Side-chain replacements in a minibinder against an Acetobacteraceae DUF4168 protein

The starting design is a 91-residue helical minibinder, modelled against a DUF4168 domain-containing protein from Acetobacteraceae. All structures and binding outcomes here are computed, not measured.

Target: MENDMASFQTGNSGDAQPGSRPDNDMVSRVGVAAGKIALIQQEFTIQAQAETESDAREALAARARADAERAIDEQGISIQDYNAVLTAAETDKDLEQRLLEAAREVI

Starting design: KKKKKKKKKKKLKELDEELIELFNFFLKAIRIRAKIIFPNSSDSRELIRKALYYLFARFIKLIGGDDDSKADALKEIVDEELEALEEEEEE

Predicted structure:
């Protein structure tokens, strides 16, 4: 019998495991937030190119960051979970495809 | 004047951390948008590469232009992403 990650020695009640795969609802929320952040990035690039003053460019960056954080918060997820899901998608093509399906509805 | 210089140095450090975080937000979003626009992997990788170059240029201006160590940090992030894109070309 092959041991699958020695999960037996960490048996939590209910089989809830920290860092488990995100479910489809979490993936959909992350994908929607990522799609909105892509739109924010495009707007930032246009606005920042038009600014000639350093302070004005810094204000645009601060606003873009606040908008990105709000997009994540509106989905009811933490920034940590958002980043973790996107990082996991870099090496998990099925997860990435789910993210793309969700983001496609926003973009 | 000397206290002003110390205060300016602390403010600059805080700004750099926030800019790096924003850069990473945008980097991950660029990948997603490119793959939606171009399901073909060759076209999406080309779009990602171009967008990264433009994003890098914009963030260099935000760092203050003269700080090579912070520009190097951003460049390292871009180089890692470009290297990952090249590995994906193994199709």
């Amino acid at each position: 019998m092959e041991n699958d990650m020695a999960s037996f020695q960490t048996g939590n009640s209910g089989d809830a495991q920290p860092g488990s795969r995100p479910d489809n609802d979490m993936v959909s929320r992350v994908g929607v937030a990522a799609g909105k952040i892509a739109l924010i990035q495009q707007e930032f690039t246009i606005q920042a190119q038009a600014e000639t003053e350093s302070d004005a460019r810094e204000a645009l960056a601060a606003r873009a960051r606040a908008d990105a954080e709000r997009a994540i918060d509106e989905q009811g997820i933490s920034i940590q979970d958002y980043n973790a899901v996107l990082t996991a998608a870099e090496t998990d093509k099925d997860l990435e495809q789910r993210l793309l399906e969700a983001a496609r509805e926003v973009i | 004047k000397k206290k002003k210089k110390k205060k300016k140095k602390k403010k600059l450090k805080e700004l750099d951390e926030e800019l790096i975080e924003l850069f990473n937000f945008f980097l991950k979003a660029i990948r997603i948008r490119a793959k939606i626009i171009f399901p073909n992997s060759s076209d999406s990788r080309e779009l990602i590469r171009k967008a990264l170059y433009y994003l890098f240029a914009r963030f260099i201006k935000l760092i203050g232009g003269d700080d090579d160590s912070k520009a190097d940090a951003l460049k390292e992030i871009v180089d890692e992403e470009l290297e990952a894109l090249e590995e994906e070309e193994e199709e």

The binder's helix 2 lies across the target's helices, presenting L22, F25, F26, A29, I30, I32 and I36 to a largely nonpolar surface. Its E21, K28 and K35 form salt bridges with target R65, E90 and E96, and its R33 hydrogen-bonds to target Q42. Helix 3 adds R58 beside target Q49, and F59 and L62 against target F44. All replacements are in the binder.

1. With E18D, R33I, R58L and L62E, the binder is predicted to bind far less readily than the start. No reliable bound arrangement emerges. The replacements remove side chains that hydrogen-bond to target Q42 and Q49, shorten the acid beside target R65, and put a charge where L62 meets target F44. Any of these could contribute.

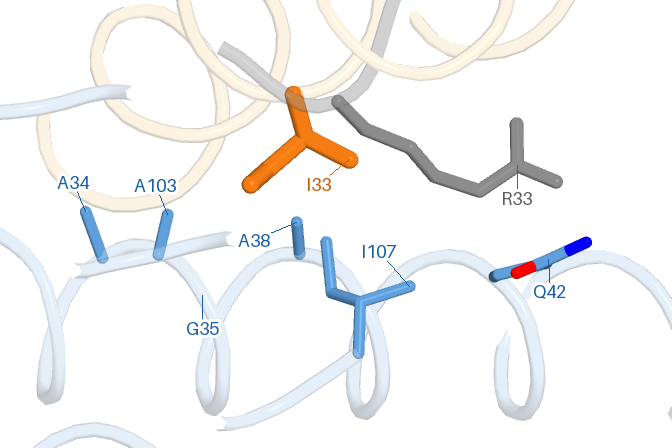
R33I near target A38, Q42 and I107, with the old side chain gray, the new one orange and target residues blue. Only one of the repeated predictions is pictured each time, with dashes for its possible hydrogen bonds; a bond that most other predictions lack is treated as absent in the text.

2. Consider K5M and Y54E, which improve predicted binding. Neither position, in helices 1 and 3, holds a steady target contact before or after, so direct contacts do not explain the gain. Elsewhere, binder R58 gains target A48 and a hydrogen bond to the T45 backbone, while binder E21 loses its salt bridge. Both replacements are carried forward.

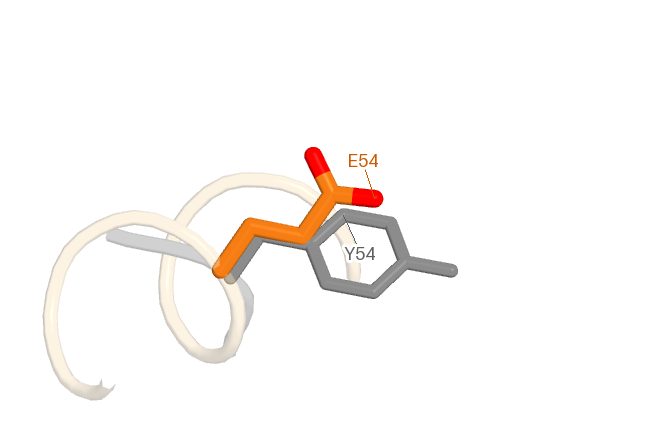
Y54E, with no target residue close enough to draw.

3. F26Y and R58N: modelled binding falls far below the best design so far. Y26 keeps target I37, Q41 and F44 but loses I40, perhaps because its hydroxyl suits this nonpolar patch poorly. The shorter N58 only grazes the target and loses arginine's hydrogen bonds to target T45 and Q49.

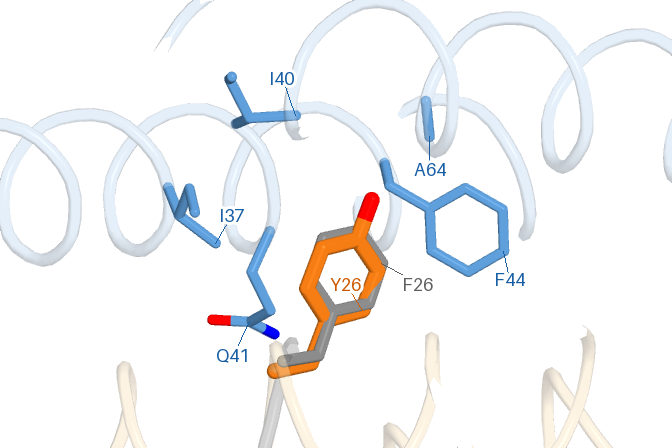
F26Y beside target I37, I40, Q41 and F44.

4. Given L55I and K61E, both in helix 3, the binder is expected to bind more readily. I55 settles against target Q41, which leucine only brushed. E61 forms a salt bridge with target R57, where lysine had offered a like charge. Closer packing and charge pairing may both help, and both replacements are kept.

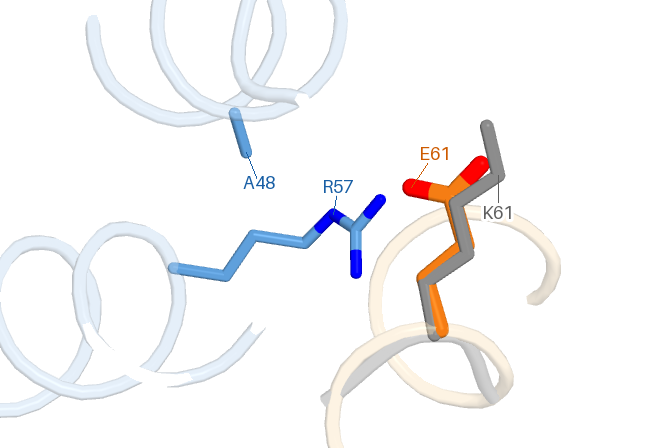
K61E near target A48 and R57.

5. Take E54P and E61K, which sharply worsen predicted binding. The model cannot place this mutant with confidence. E61K gives up the salt bridge to target R57, but earlier designs dock with K61. That casts suspicion on proline, which can distort helix 3, even though E54 only skims target T45.

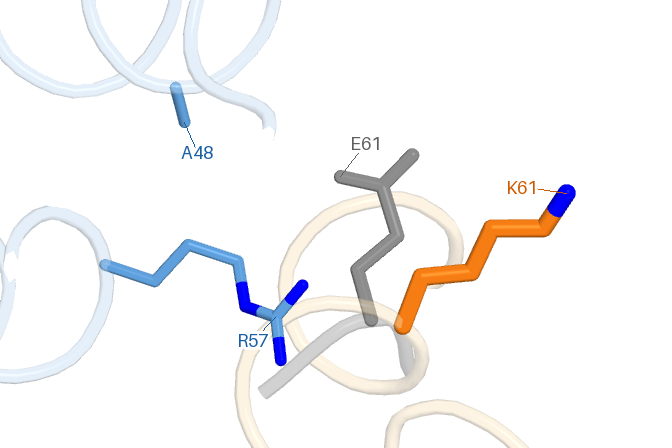
E61K near target A48 and R57.

6. F26L and R33A: computed binding deteriorates greatly against the best design so far. No dependable complex is found. Leucine offers less surface than the ring lying against target I40, Q41 and F44, and alanine cannot reproduce arginine's hydrogen bond to target Q42. Their separate costs are unknown.

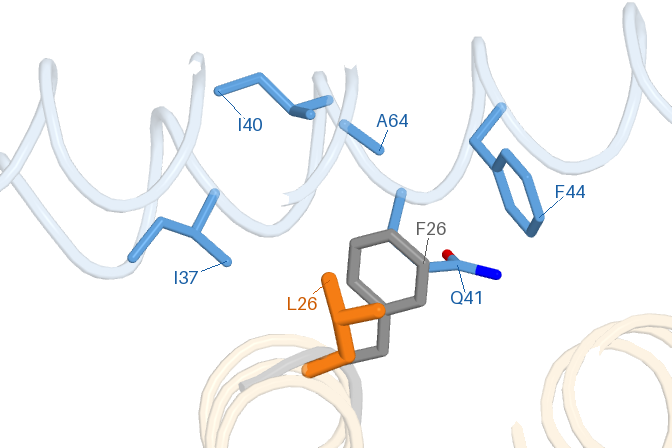
F26L beside target I40, Q41 and F44.

7. Carrying F26I, I30A, I55V and E61P, the binder is predicted to bind much less readily. Its position on the target becomes uncertain. The side chains at 26, 30 and 55 all touch target Q41 and all shrink, probably leaving a gap. Proline also removes the acid facing target R57 and may bend helix 3.

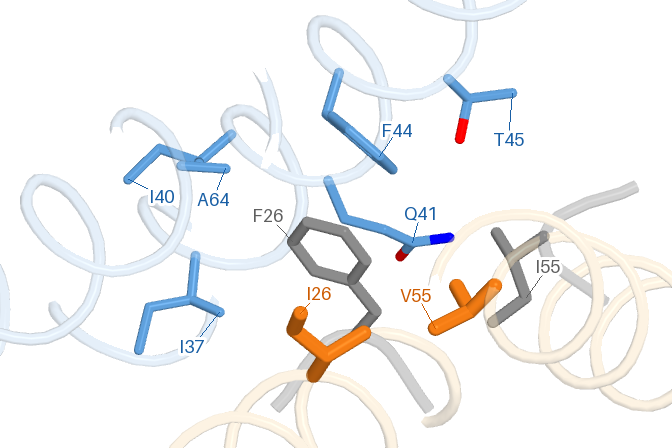
F26I and I55V near target I40, Q41, F44 and T45.

8. Consider L22V and K35R, which greatly weaken modelled binding. V22 keeps target R65 but no longer reaches A61 or A64. R35 preserves the salt bridge to target E96, yet brings its positive charge close to target K93. Lost packing and new repulsion are both plausible causes.

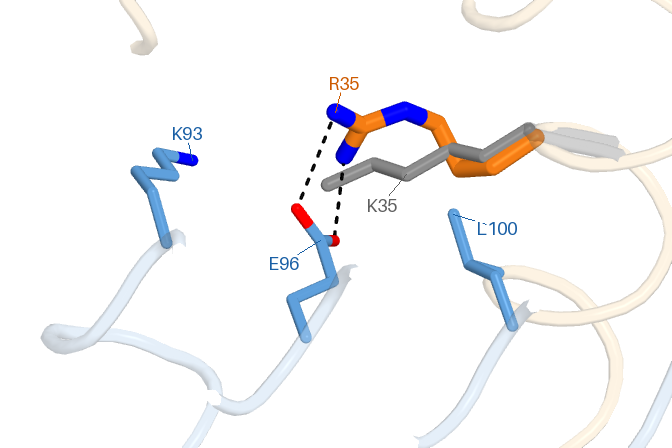
K35R near target K93, E96 and L100.

9. E21K and K35D: predicted binding drops steeply from the best design so far. The mutant has no convincing docked position. Each replacement reverses the charge on the binder's side of a salt bridge, at 21 with target R65 and at 35 with target E96, so attraction presumably turns to repulsion.

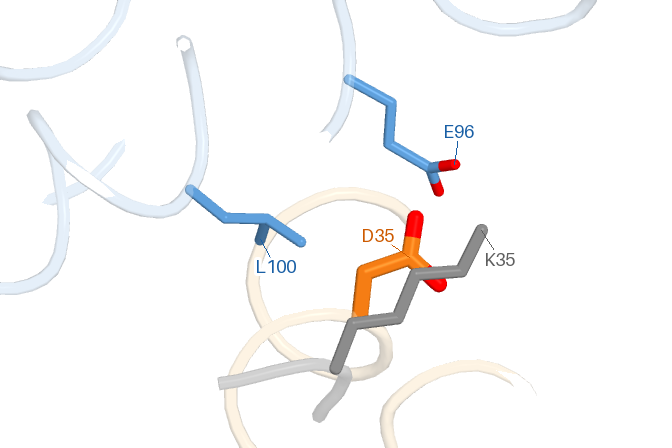
K35D near target E96 and L100.

10. With F25A and K28N, the binder is expected to bind less readily. A25 keeps target I79 and Y82 but loses A68 and I72. N28 trades the salt bridge with target E90 for a hydrogen bond to target N83. The binder shifts, and its E21 moves from target R65 to I79 and Q80, suggesting that the original side chains help hold helix 2 in register.

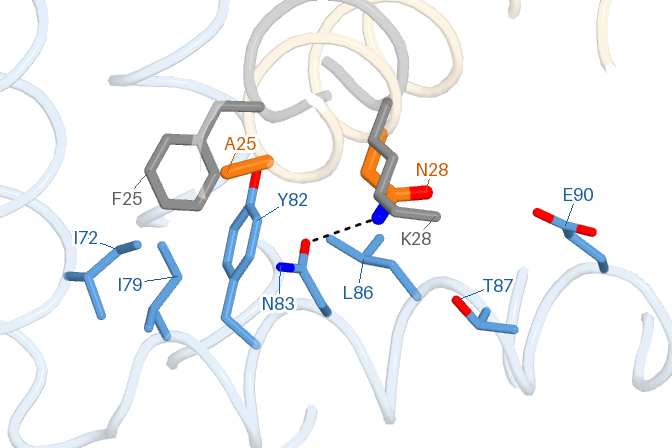
F25A and K28N near target I72, I79, Y82, N83 and E90.

11. Take E18D, F25Y, I32L and E61K, which worsen computed binding substantially. D18 gains a salt bridge to target R65, Y25 hydrogen-bonds to target E69, and L32 adds target L99 and A103. However, Y25 loses target Y82, K61 loses the salt bridge to target R57, and binder E21 loses its own to R65. The new contacts apparently do not compensate.

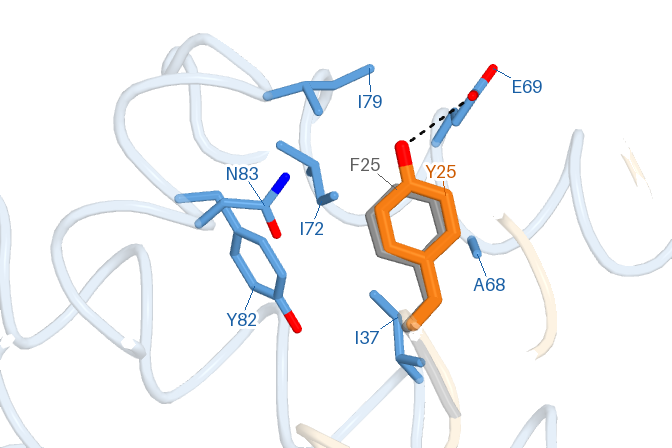
F25Y among target A68, E69, I72, I79 and Y82.

12. R33K and R58T: modelled binding declines relative to the best design so far. K33 still hydrogen-bonds to target Q42 but no longer lies closely against it. T58 touches target F44 and hydrogen-bonds to Q49, giving up arginine's contact with target T45 and A48. Hydrogen bonds alone seem not to replace the arginines' broader packing.

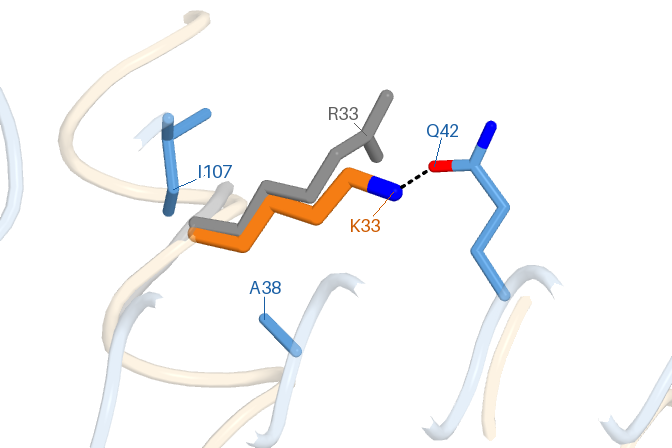
R33K near target A38, Q42 and I107.

13. Given I36E and R58A, the binder is predicted to bind far less readily. E36 hydrogen-bonds to the backbone of target R104 but leaves L100 and A103, a nonpolar patch likely ill suited to a charge. A58 reaches only target F44, and binder R33 loses target Q42.

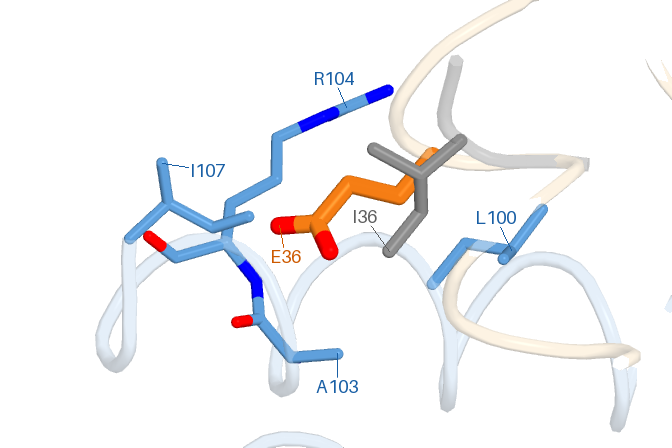
I36E near target L100, A103, R104 and I107.

14. Consider L22K, F25L, I32V and R58K, which severely reduce predicted binding. No trustworthy complex results. K22 puts a positive charge where leucine meets target A61, A64 and R65. L25 and V32 offer less nonpolar surface toward target Y82 and L100, and K58 lacks arginine's flat end group. No single cause is isolated.

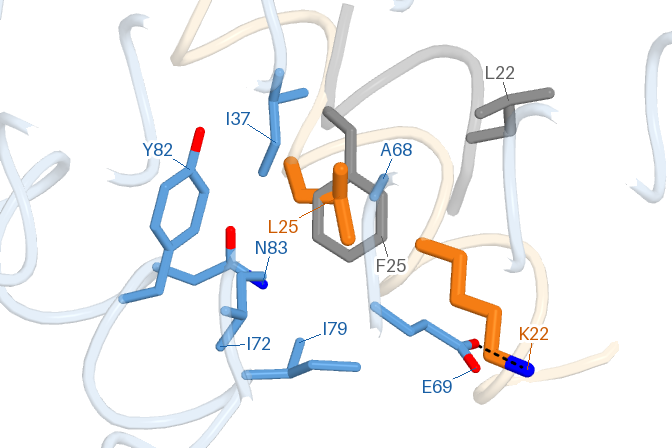
F25L and L22K, with target A68, I72, I79 and Y82.

15. K6R, K9F, K28R and I36V: computed binding improves over the best design so far. Positions 6 and 9 in helix 1 make no steady target contact, before or after. R28 keeps target L86 and the E90 salt bridge while adding hydrogen bonds to target N83 and T87, as arginine's extra donors allow. V36 exchanges target A103 for I107, and binder F25 and I32 broaden their contacts. R28 is a plausible contributor, though not tested alone. All these replacements are kept.

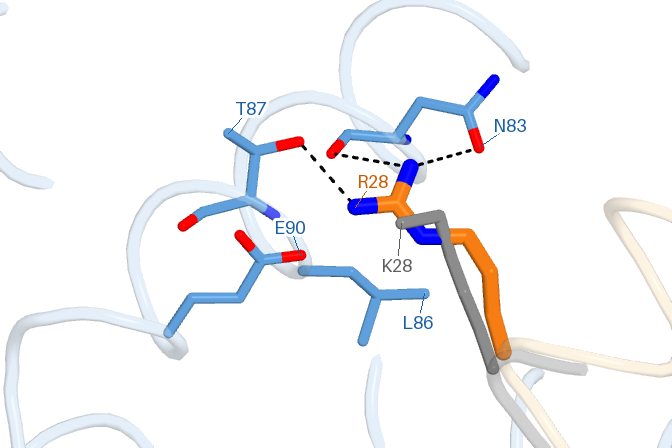
K28R beside target N83, L86, T87 and E90.

16. With E21W, F26W, R33I and L62S, the binder is expected to bind much less readily. The model finds no credible placement. W21 cannot form the salt bridge to target R65, W26 may crowd target I40 and F44, I33 cannot hydrogen-bond to target Q42, and S62 offers little to pack against target R57 and A61.

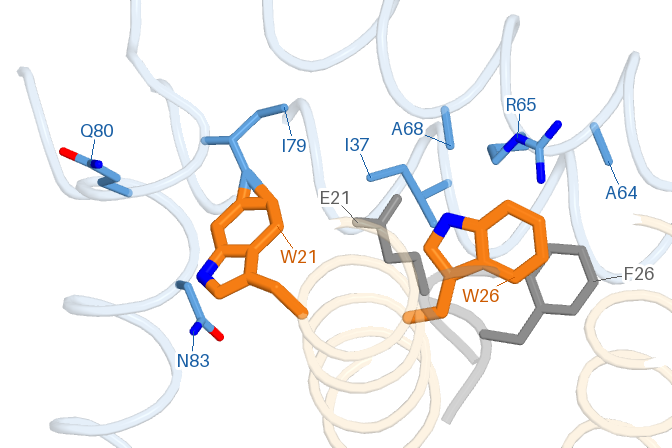
F26W and E21W near target I37, A64, R65 and I79.

Mutant 15 is the best design overall, carrying K5M, K6R, K9F, K28R, I36V, Y54E, L55I and K61E. It is predicted to bind far better than the start, with a confidently modelled interface.

Final design: KKKKMRKKFKKLKELDEELIELFNFFLRAIRIRAKVIFPNSSDSRELIRKALYEIFARFIELIGGDDDSKADALKEIVDEELEALEEEEEE

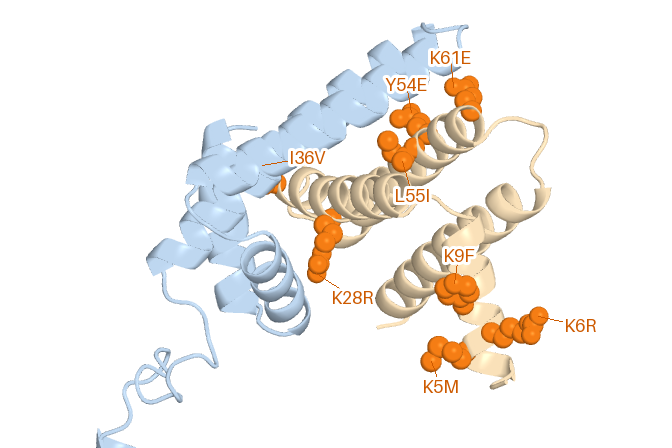
The final complex, with the target pale blue, the binder pale orange and side chains that differ from the start as orange spheres.

Against this target, the predictions favor a nonpolar face on helix 2 bordered by matched polar groups, although every mutant combines replacements and individual preferences remain inferences. The center wants binder F25 against target I72, I79 and Y82, and binder F26 against target I40, Q41 and F44. Aliphatic side chains fill in around them: L22 at target A61 and A64, I30 and I55 at target Q41, and I32 and V36 at target L100.

At the edges, the predictions favor binder R28 for target N83, T87 and E90, R33 for target Q42, K35 for target E96, and R58 along target T45 to Q49. Acids at binder 21 and 61 suit target R65 and R57, though E61 touches R57 without a salt bridge in the final model. The changes to avoid are altering either central phenylalanine, shortening R33 or R58, reversing the paired charges, putting charge at 22, 36 or 62, and introducing proline into helix 3.